The binder covered a patch of strand and helix on a bacterial RelE/ParE family toxin from a type II toxin-antitoxin system. This target surface combined a strand near the N terminus with two neighbouring helices, presenting hydrophobic side chains bordered by charged ones.

Target sequence: MTEYSITFARSARKELEALDAKIVNKIFPKIESLSGNSRPHNCIKLQDSRNLWRMRVGNYRVIYTINDSTRLIDIIAVRHRRDAYK

Starting 92-residue minibinder: DLRFLRAFLRTLKRRLRRTKDPEKRRRLRRNIRFLRRLIRILRKYPKGKKLQRSAKRIAVRNYYNFDPEGAKEFLREHLDDPDARELLRELE

Folding the sequences together gives this model.
């Protein structure tokens, strides 16, 4: 029943601050929705490194971690698809 | 506009002043820092209704996971905000 808490790593905060307003308006609600569904249909688990996940939002990728025991999602990066990992 | 989030920040600062338990103080400080950072991001985008709604929801739910009753009390004090009404309904 308790939804996940969401935090932003420093790098993700700086990337969000640099984005155009229209892009932030599209990305932020998708980040918020992770609190209720940490593994949406449009996400993938990146190869077994540090429990990293990637969610697609248009031409952008949101990279995040999930800690199910603490119910915490940490947003690591928000990058254009050209700059994001595969 | 950022009235809701700034009011939330003021409320959490007041609660911190009244709190002696070191662990609770630490968690309050984390929520205060998060809220300051969120306001900084949103200052650049004052007209984004979706953005503001999502930010309010993230901030309140983060705090709710620490202090459920304190979150609901704050929401009850800000029912002039439609997003606060929606959140309170969901959390009760």
């Amino acid at each position: 029943m308790t939804e996940y808490s969401i935090t932003f790593a420093r790098s993700a905060r700086k990337e969000l601050e640099a984005l155009d307003a229209k892009i932030v308006n599209k990305i932020f609600p998708k980040i918020e929705s992770l609190s209720g569904n940490s593994r949406p249909h449009n996400c993938i688990k990146l190869q077994d490194s540090r429990n990293l996940w990637r969610m697609r939002v248009g031409n952008y990728r949101v990279i995040y971690t999930i800690n199910d025991s603490t119910r915490l999602i940490d947003i690591i990066a928000v990058r254009h698809r050209r700059d994001a990992y595969k | 506009d950022l009235r809701f989030l700034r009011a939330f920040l003021r409320t959490l600062k007041r609660r911190l002043r009244r709190t002696k338990d070191p662990e609770k103080r630490r968690r309050l400080r984390r929520n205060i820092r998060f809220l300051r950072r969120l306001i900084r991001i949103l200052r650049k985008y004052p007209k984004g209704k979706k953005l503001q709604r999502s930010a309010k929801r993230i901030a309140v739910r983060n705090y709710y996971n620490f202090d459920p009753e304190g979150a609901k009390e704050f929401l009850r004090e800000h029912l002039d905000d439609p997003d606060a009404r929606e959140l309170l309904r969901e959390l009760e």

All structures and binding changes were computed, not measured, and reflect how a structure prediction model rated each interface. Each mutant was made from and compared with the reference, the best design up to that point.

## Mutant 1: Ile58Tyr

Ile58, in binder helix 3, packed against target Ile6, Phe28 and Glu32. Compared with the starting reference, Ile58Tyr was predicted to preserve affinity, and it was not adopted. The binder took a different pose, with its tyrosine against target Thr7, suggesting that the ring did not suit the original arrangement.

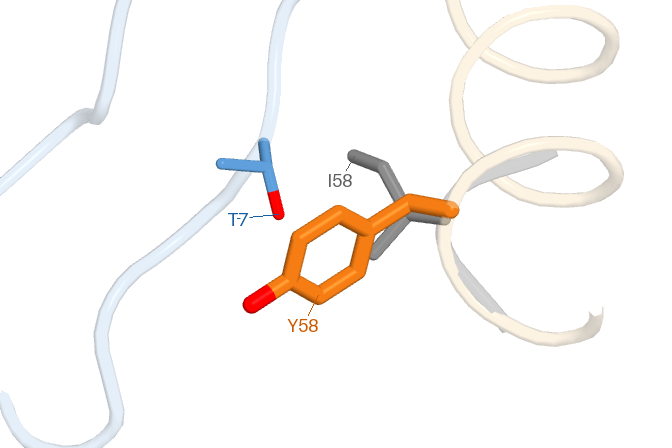
Ile58Tyr near target Thr7, with the old binder laid onto the new pose (old side chain gray, new orange, target blue). Here and below, any dashes link polar atoms that lie close in one sampled model; the text counts only contacts that most of the models share.

## Mutant 2: Ser54Phe

Ser54, in binder helix 3, lay against target Phe28 and Glu32. Ser54Phe seemed to diminish modelled affinity and was dropped. The phenylalanine met target Pro29 and Glu32 but not Phe28, perhaps because it was too bulky to sit where serine had.

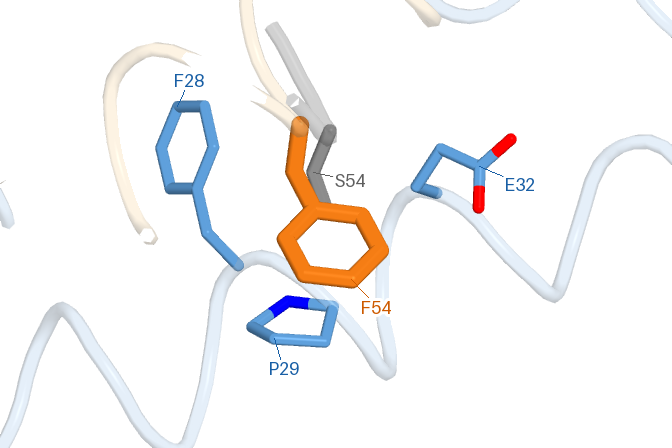
Ser54Phe with target Phe28, Pro29 and Glu32.

## Mutant 3: Ala55Lys

Ala55, in binder helix 3, only grazed target Phe28. With Ala55Lys, the binder's predicted hold loosened greatly, so alanine stayed. The mutant could not be placed reliably on the target; a long, charged side chain plausibly lacked room beside the aromatic ring.

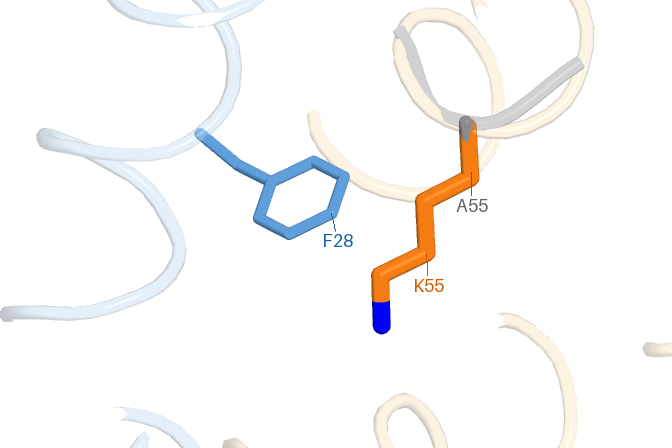
Ala55Lys laid onto the earlier design's pose, beside target Phe28.

## Mutant 4: Arg57Lys

Arg57, in binder helix 3, formed a salt bridge with target Glu32. Arg57Lys was predicted to match the reference in affinity and was not kept. Lysine still touched the glutamate, while binder Arg61 took over the salt bridge, which may have compensated.

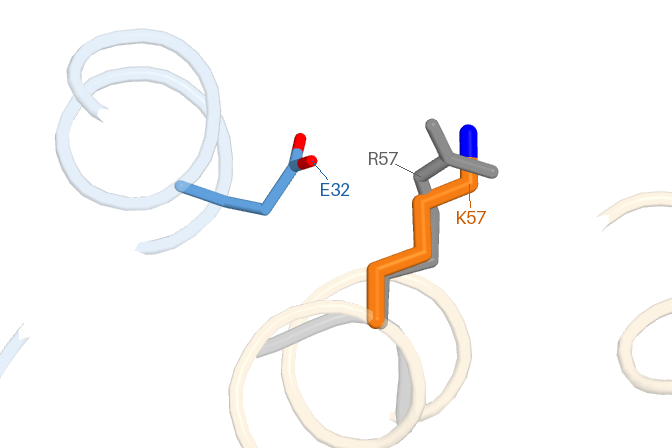
Arg57Lys with target Glu32.

## Mutant 5: Asn65His

Asn65, in binder helix 3, hydrogen-bonded to target Ser5 and the backbone of target Glu3. Asn65His appeared to diminish computed affinity sharply and was rejected. Histidine kept the backbone bond and packed on target Glu3, but lost the serine bond. The compact amide was probably better shaped to bridge both partners.

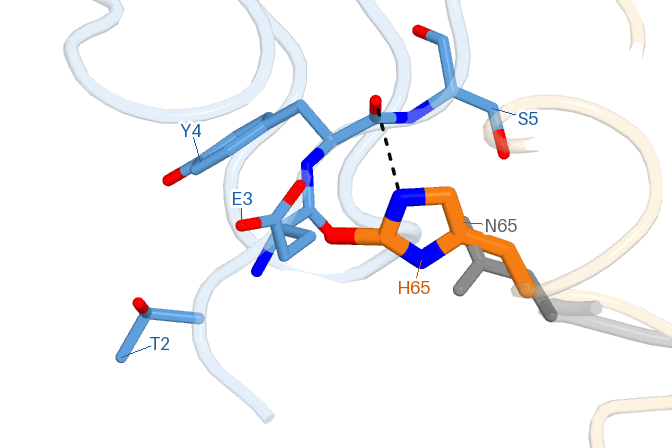
Asn65His with target Thr2, Glu3, Tyr4 and Ser5.

## Mutant 6: Ile58Phe

This substitution again replaced the binder isoleucine facing target Ile6, Phe28 and Glu32. With Ile58Phe, the modelled hold weakened greatly, and the reference stood. No dependable pose emerged to explain this, although a poor fit for aromatic rings would agree with the repositioning seen with tyrosine.

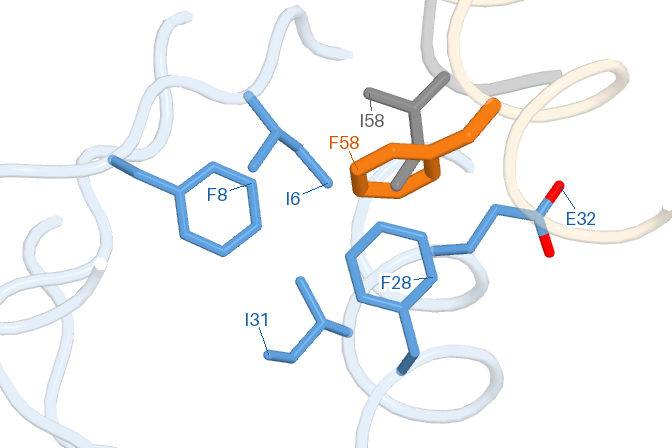
Ile58Phe with target Ile6, Phe8, Phe28, Ile31 and Glu32.

## Mutant 7: Tyr45Lys

Tyr45, in the loop between binder helices 2 and 3, rested on target Ala21 and Val24 and hydrogen-bonded to the backbone of target Leu16 and Leu19. Tyr45Lys was predicted to enhance affinity greatly and became the reference.

Lysine kept these contacts and added a bond to the backbone of target Glu17, which binder Lys44 released. Its ammonium group probably suited the carbonyls exposed at the end of the target helix. Among other shifts, binder Arg37 gained a bond to the backbone of target Phe8, and its charge no longer lay close to that of target Arg13.

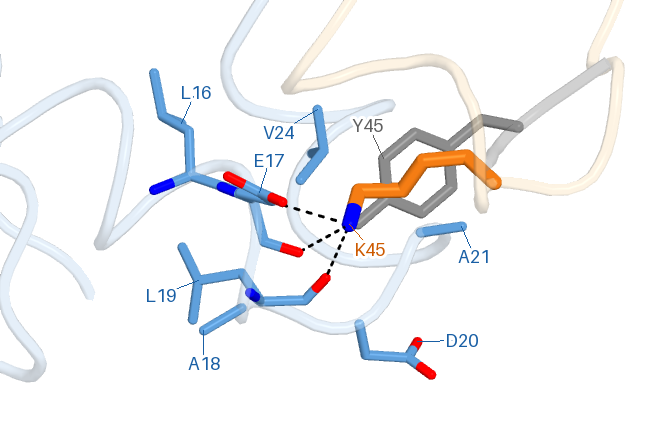
Tyr45Lys with target Leu16 through Ala21 and Val24.

## Mutant 8: Val60Ile

Val60, in binder helix 3, had no lasting contact with the target. Val60Ile seemed to leave predicted affinity intact and was not retained. Isoleucine likewise found no partner, so its extra carbon presumably mattered little.

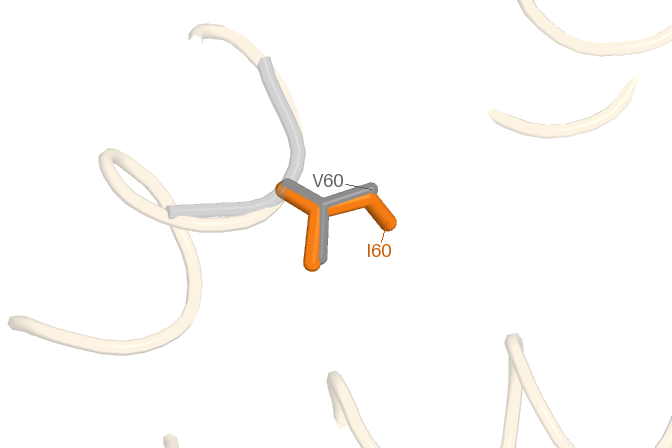
Val60Ile, with no target residue close enough to draw.

## Mutant 9: Arg30Ala

Arg30, in binder helix 2, touched target Thr7. With Arg30Ala, the computed hold was essentially unchanged, and the reference stood. Alanine lost the contact, suggesting that it contributed little.

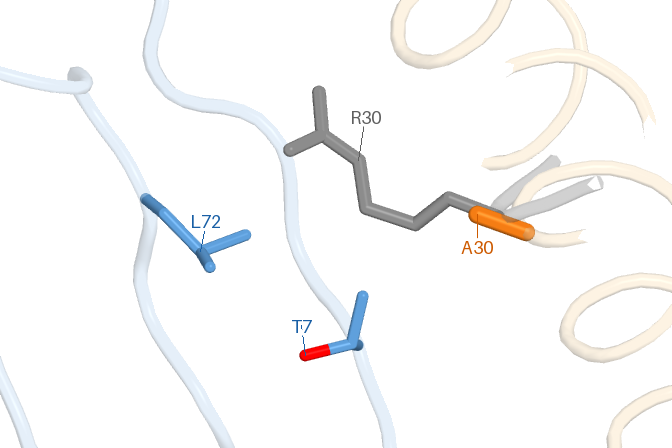
Arg30Ala with target Thr7 and Leu72.

## Mutant 10: Arg37His

Arg37, in binder helix 2, bonded to the backbone of target Phe8 and lay against target Arg10 and Arg13. Arg37His was expected to preserve the reference's affinity and was not adopted. Histidine packed on target Phe8 and Arg13 without the hydrogen bond, which thus appeared dispensable.

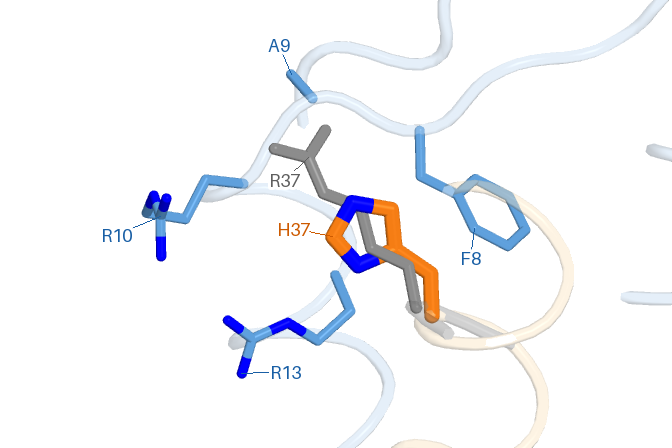
Arg37His with target Phe8, Ala9, Arg10 and Arg13.

## Mutant 11: Lys45Asn

Binder loop residue Lys45 bonded to the backbone of target Leu16, Glu17 and Leu19 and touched target Ala21 and Val24. Lys45Asn seemed to reduce modelled affinity, so lysine remained. Asparagine kept only the contact with target Ala21, probably being too short to reach the carbonyls available to lysine or tyrosine.

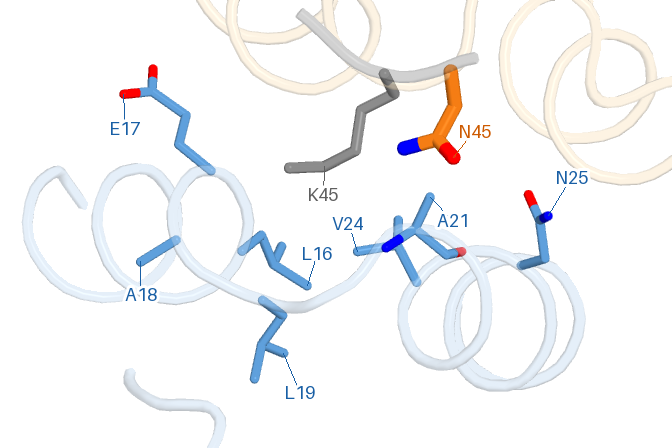
Lys45Asn with target Leu16 through Leu19, Ala21, Val24 and Asn25.

## Mutant 12: Lys50Asn

Lys50, early in binder helix 3, made no consistent target contact. With Lys50Asn, the predicted hold stayed about level, and the substitution was set aside. Asparagine also had no steady partner, and new contacts between binder Leu51 and target Asn25 brought no evident benefit.

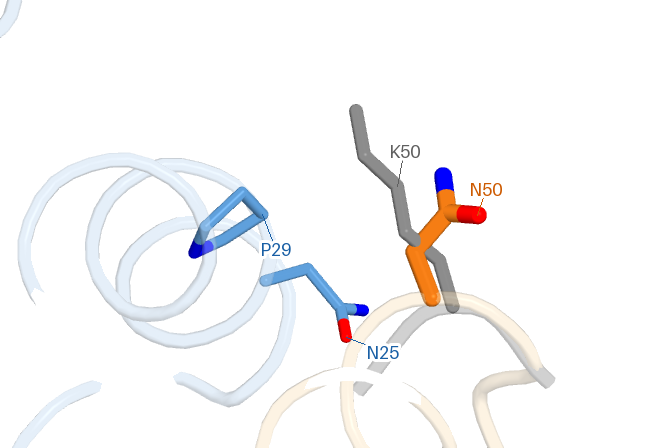
Lys50Asn with target Asn25 and Pro29.

## Mutant 13: Leu51Ala

Leu51, in binder helix 3, packed against target Val24 and Phe28. Leu51Ala was predicted to enhance affinity, making Tyr45Lys+Leu51Ala the reference. Alanine kept both contacts, and the binder backbone at Ala51 and Lys47 gained hydrogen bonds to target Asn25. The smaller side chain may have let the start of the helix settle closer, outweighing a lost bond between binder Lys45 and target Leu16.

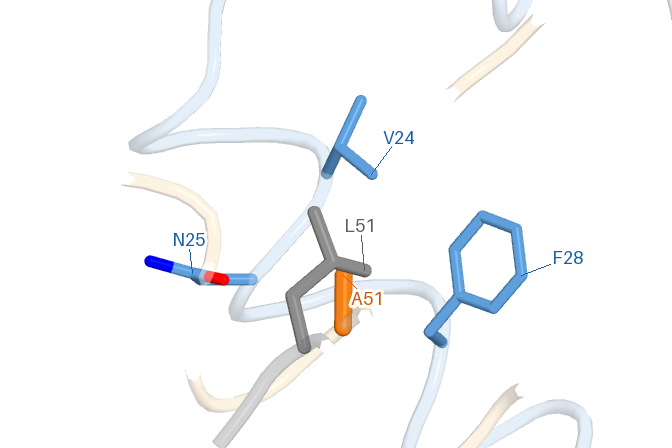
Leu51Ala with target Val24, Asn25 and Phe28.

## Mutant 14: Arg30Leu

Binder Arg30 still rested on target Thr7. Arg30Leu appeared to leave computed affinity intact and was not kept. Like alanine, leucine made no stable contact, again implying a peripheral position.

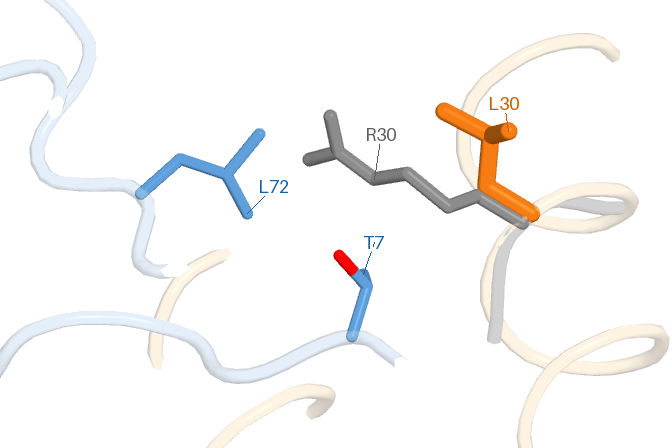
Arg30Leu with target Thr7 and Leu72.

## Mutant 15: Ile58Phe

In the current reference, binder Ile58 touched target Ile6 and Glu32. With Ile58Phe on this background, the modelled hold loosened, and isoleucine stayed. The ring reached target Ile6, Phe8, Phe28, Ile31 and Glu32, but binder Ile41 lost target Phe8 and binder Ala55 lost target Phe28. It seemingly gained its contacts at the expense of neighbouring packing.

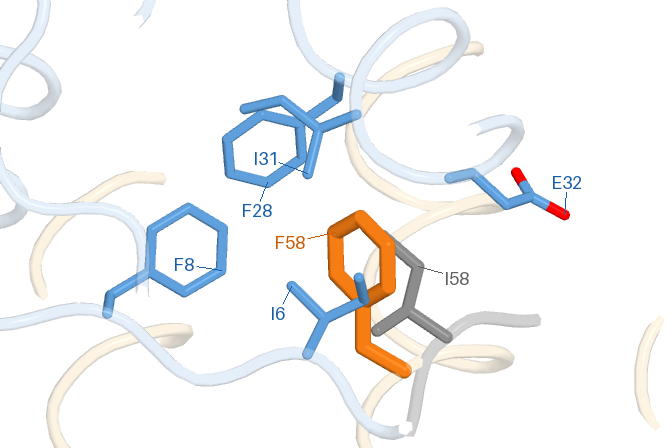
Ile58Phe among target Ile6, Phe8, Phe28, Ile31 and Glu32.

## Mutant 16: Leu28Ile

Leu28, in binder helix 2, had no regular target partner. Leu28Ile was predicted to maintain the reference's affinity and was not adopted. Isoleucine also stayed clear of the interface, which likely explained the result.

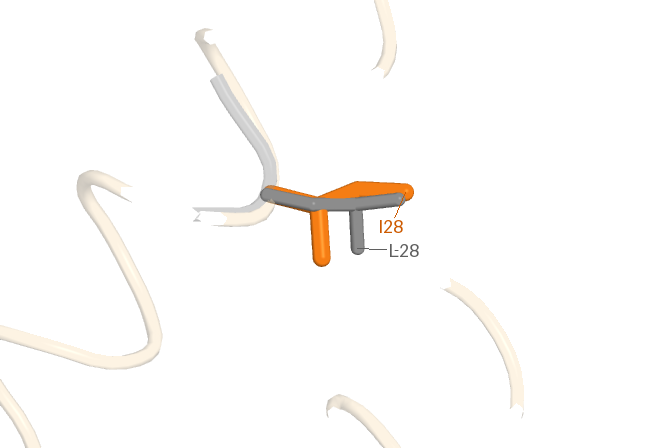
Binder Leu28Ile, with no target residue near enough to show.

## Mutant 17: Arg37Glu

Binder Arg37 still contacted target Arg10, Arg13 and the backbone of Phe8. Arg37Glu seemed to leave modelled affinity intact and was not retained. Glutamate touched only target Arg13 and formed no salt bridge, suggesting that charge mattered little here despite the nearby arginines.

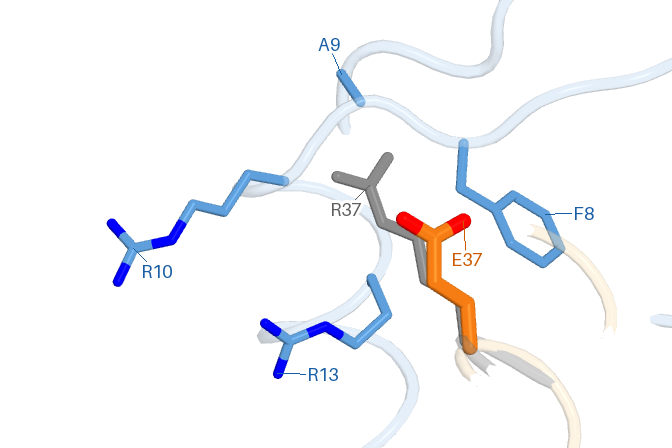
Arg37Glu with target Phe8, Ala9, Arg10 and Arg13.

## Mutant 18: Ala55Trp

Binder Ala55 now packed against target Phe28. With Ala55Trp, the predicted hold loosened greatly, and the mutant was rejected. Tryptophan still touched that ring, but the pose shifted: binder Leu38 lost target Phe8, and binder Lys45 lost its bond to target Leu19 and its packing on target Asp20. As with lysine at position 55, bulk probably prevented close seating.

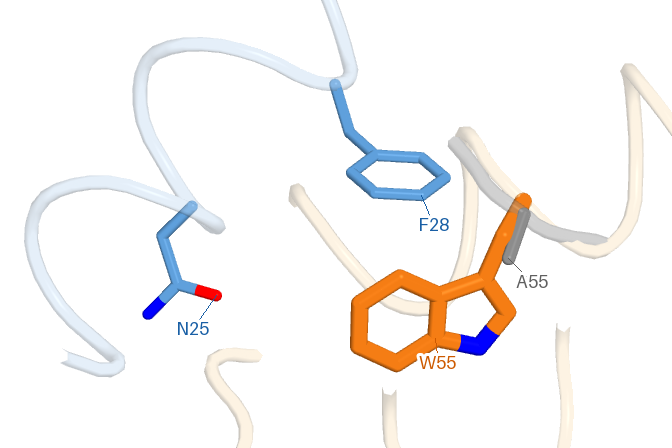
Ala55Trp with target Asn25 and Phe28.

## Mutant 19: Gly48Ala

Gly48, in the binder loop, skimmed target Ala21 and Asn25. Gly48Ala was predicted to preserve affinity, leaving the reference in place. Alanine packed on target Ala21, apparently too small a gain to matter.

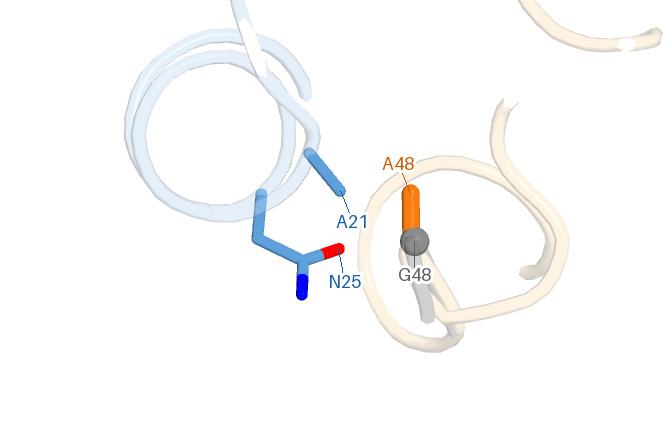
Gly48Ala with target Ala21 and Asn25.

## The final design and the target's preferences

The best design overall was Tyr45Lys+Leu51Ala, which had a confidently modelled interface and was predicted to bind far better than the start.

Final sequence: DLRFLRAFLRTLKRRLRRTKDPEKRRRLRRNIRFLRRLIRILRKKPKGKKAQRSAKRIAVRNYYNFDPEGAKEFLREHLDDPDARELLRELE

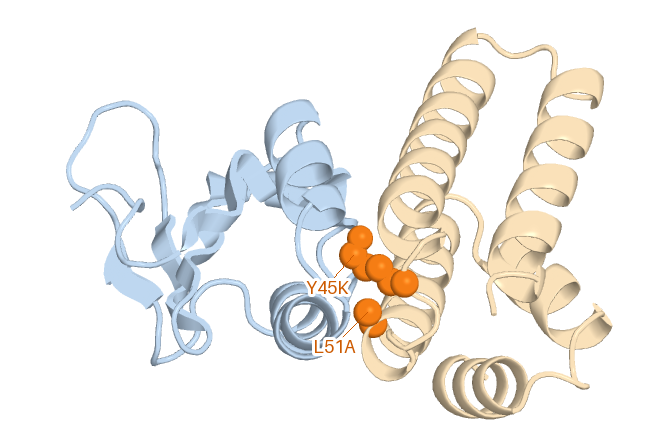
The final complex, with the target pale blue, the binder pale orange and the Tyr45Lys+Leu51Ala side chains as orange spheres.

The predictions favored polar groups able to reach the target backbone. Binder position 45 did best with a long, cationic donor, lysine, at the helix end around target Glu17 and Leu19. Position 65 preferred asparagine, bridging target Glu3 and Ser5, to histidine.

Around target Phe28, the predictions favored compact side chains on binder helix 3: alanine at 51 and 55, serine at 54 and isoleucine at 58, with the nearby binder backbone bonding to target Asn25. Binder Phe34, Leu38 and Ile41 supplied hydrophobic packing around target Phe8, although they were never varied.

Binder positions 28, 30, 37, 48, 50, 57 and 60 tolerated the substitutions tried, without predicted gain. The changes to avoid were a short side chain at 45, histidine at 65, and added bulk at 54, 55 or 58, which lowered predicted affinity or, for tyrosine at 58, changed the pose without benefit.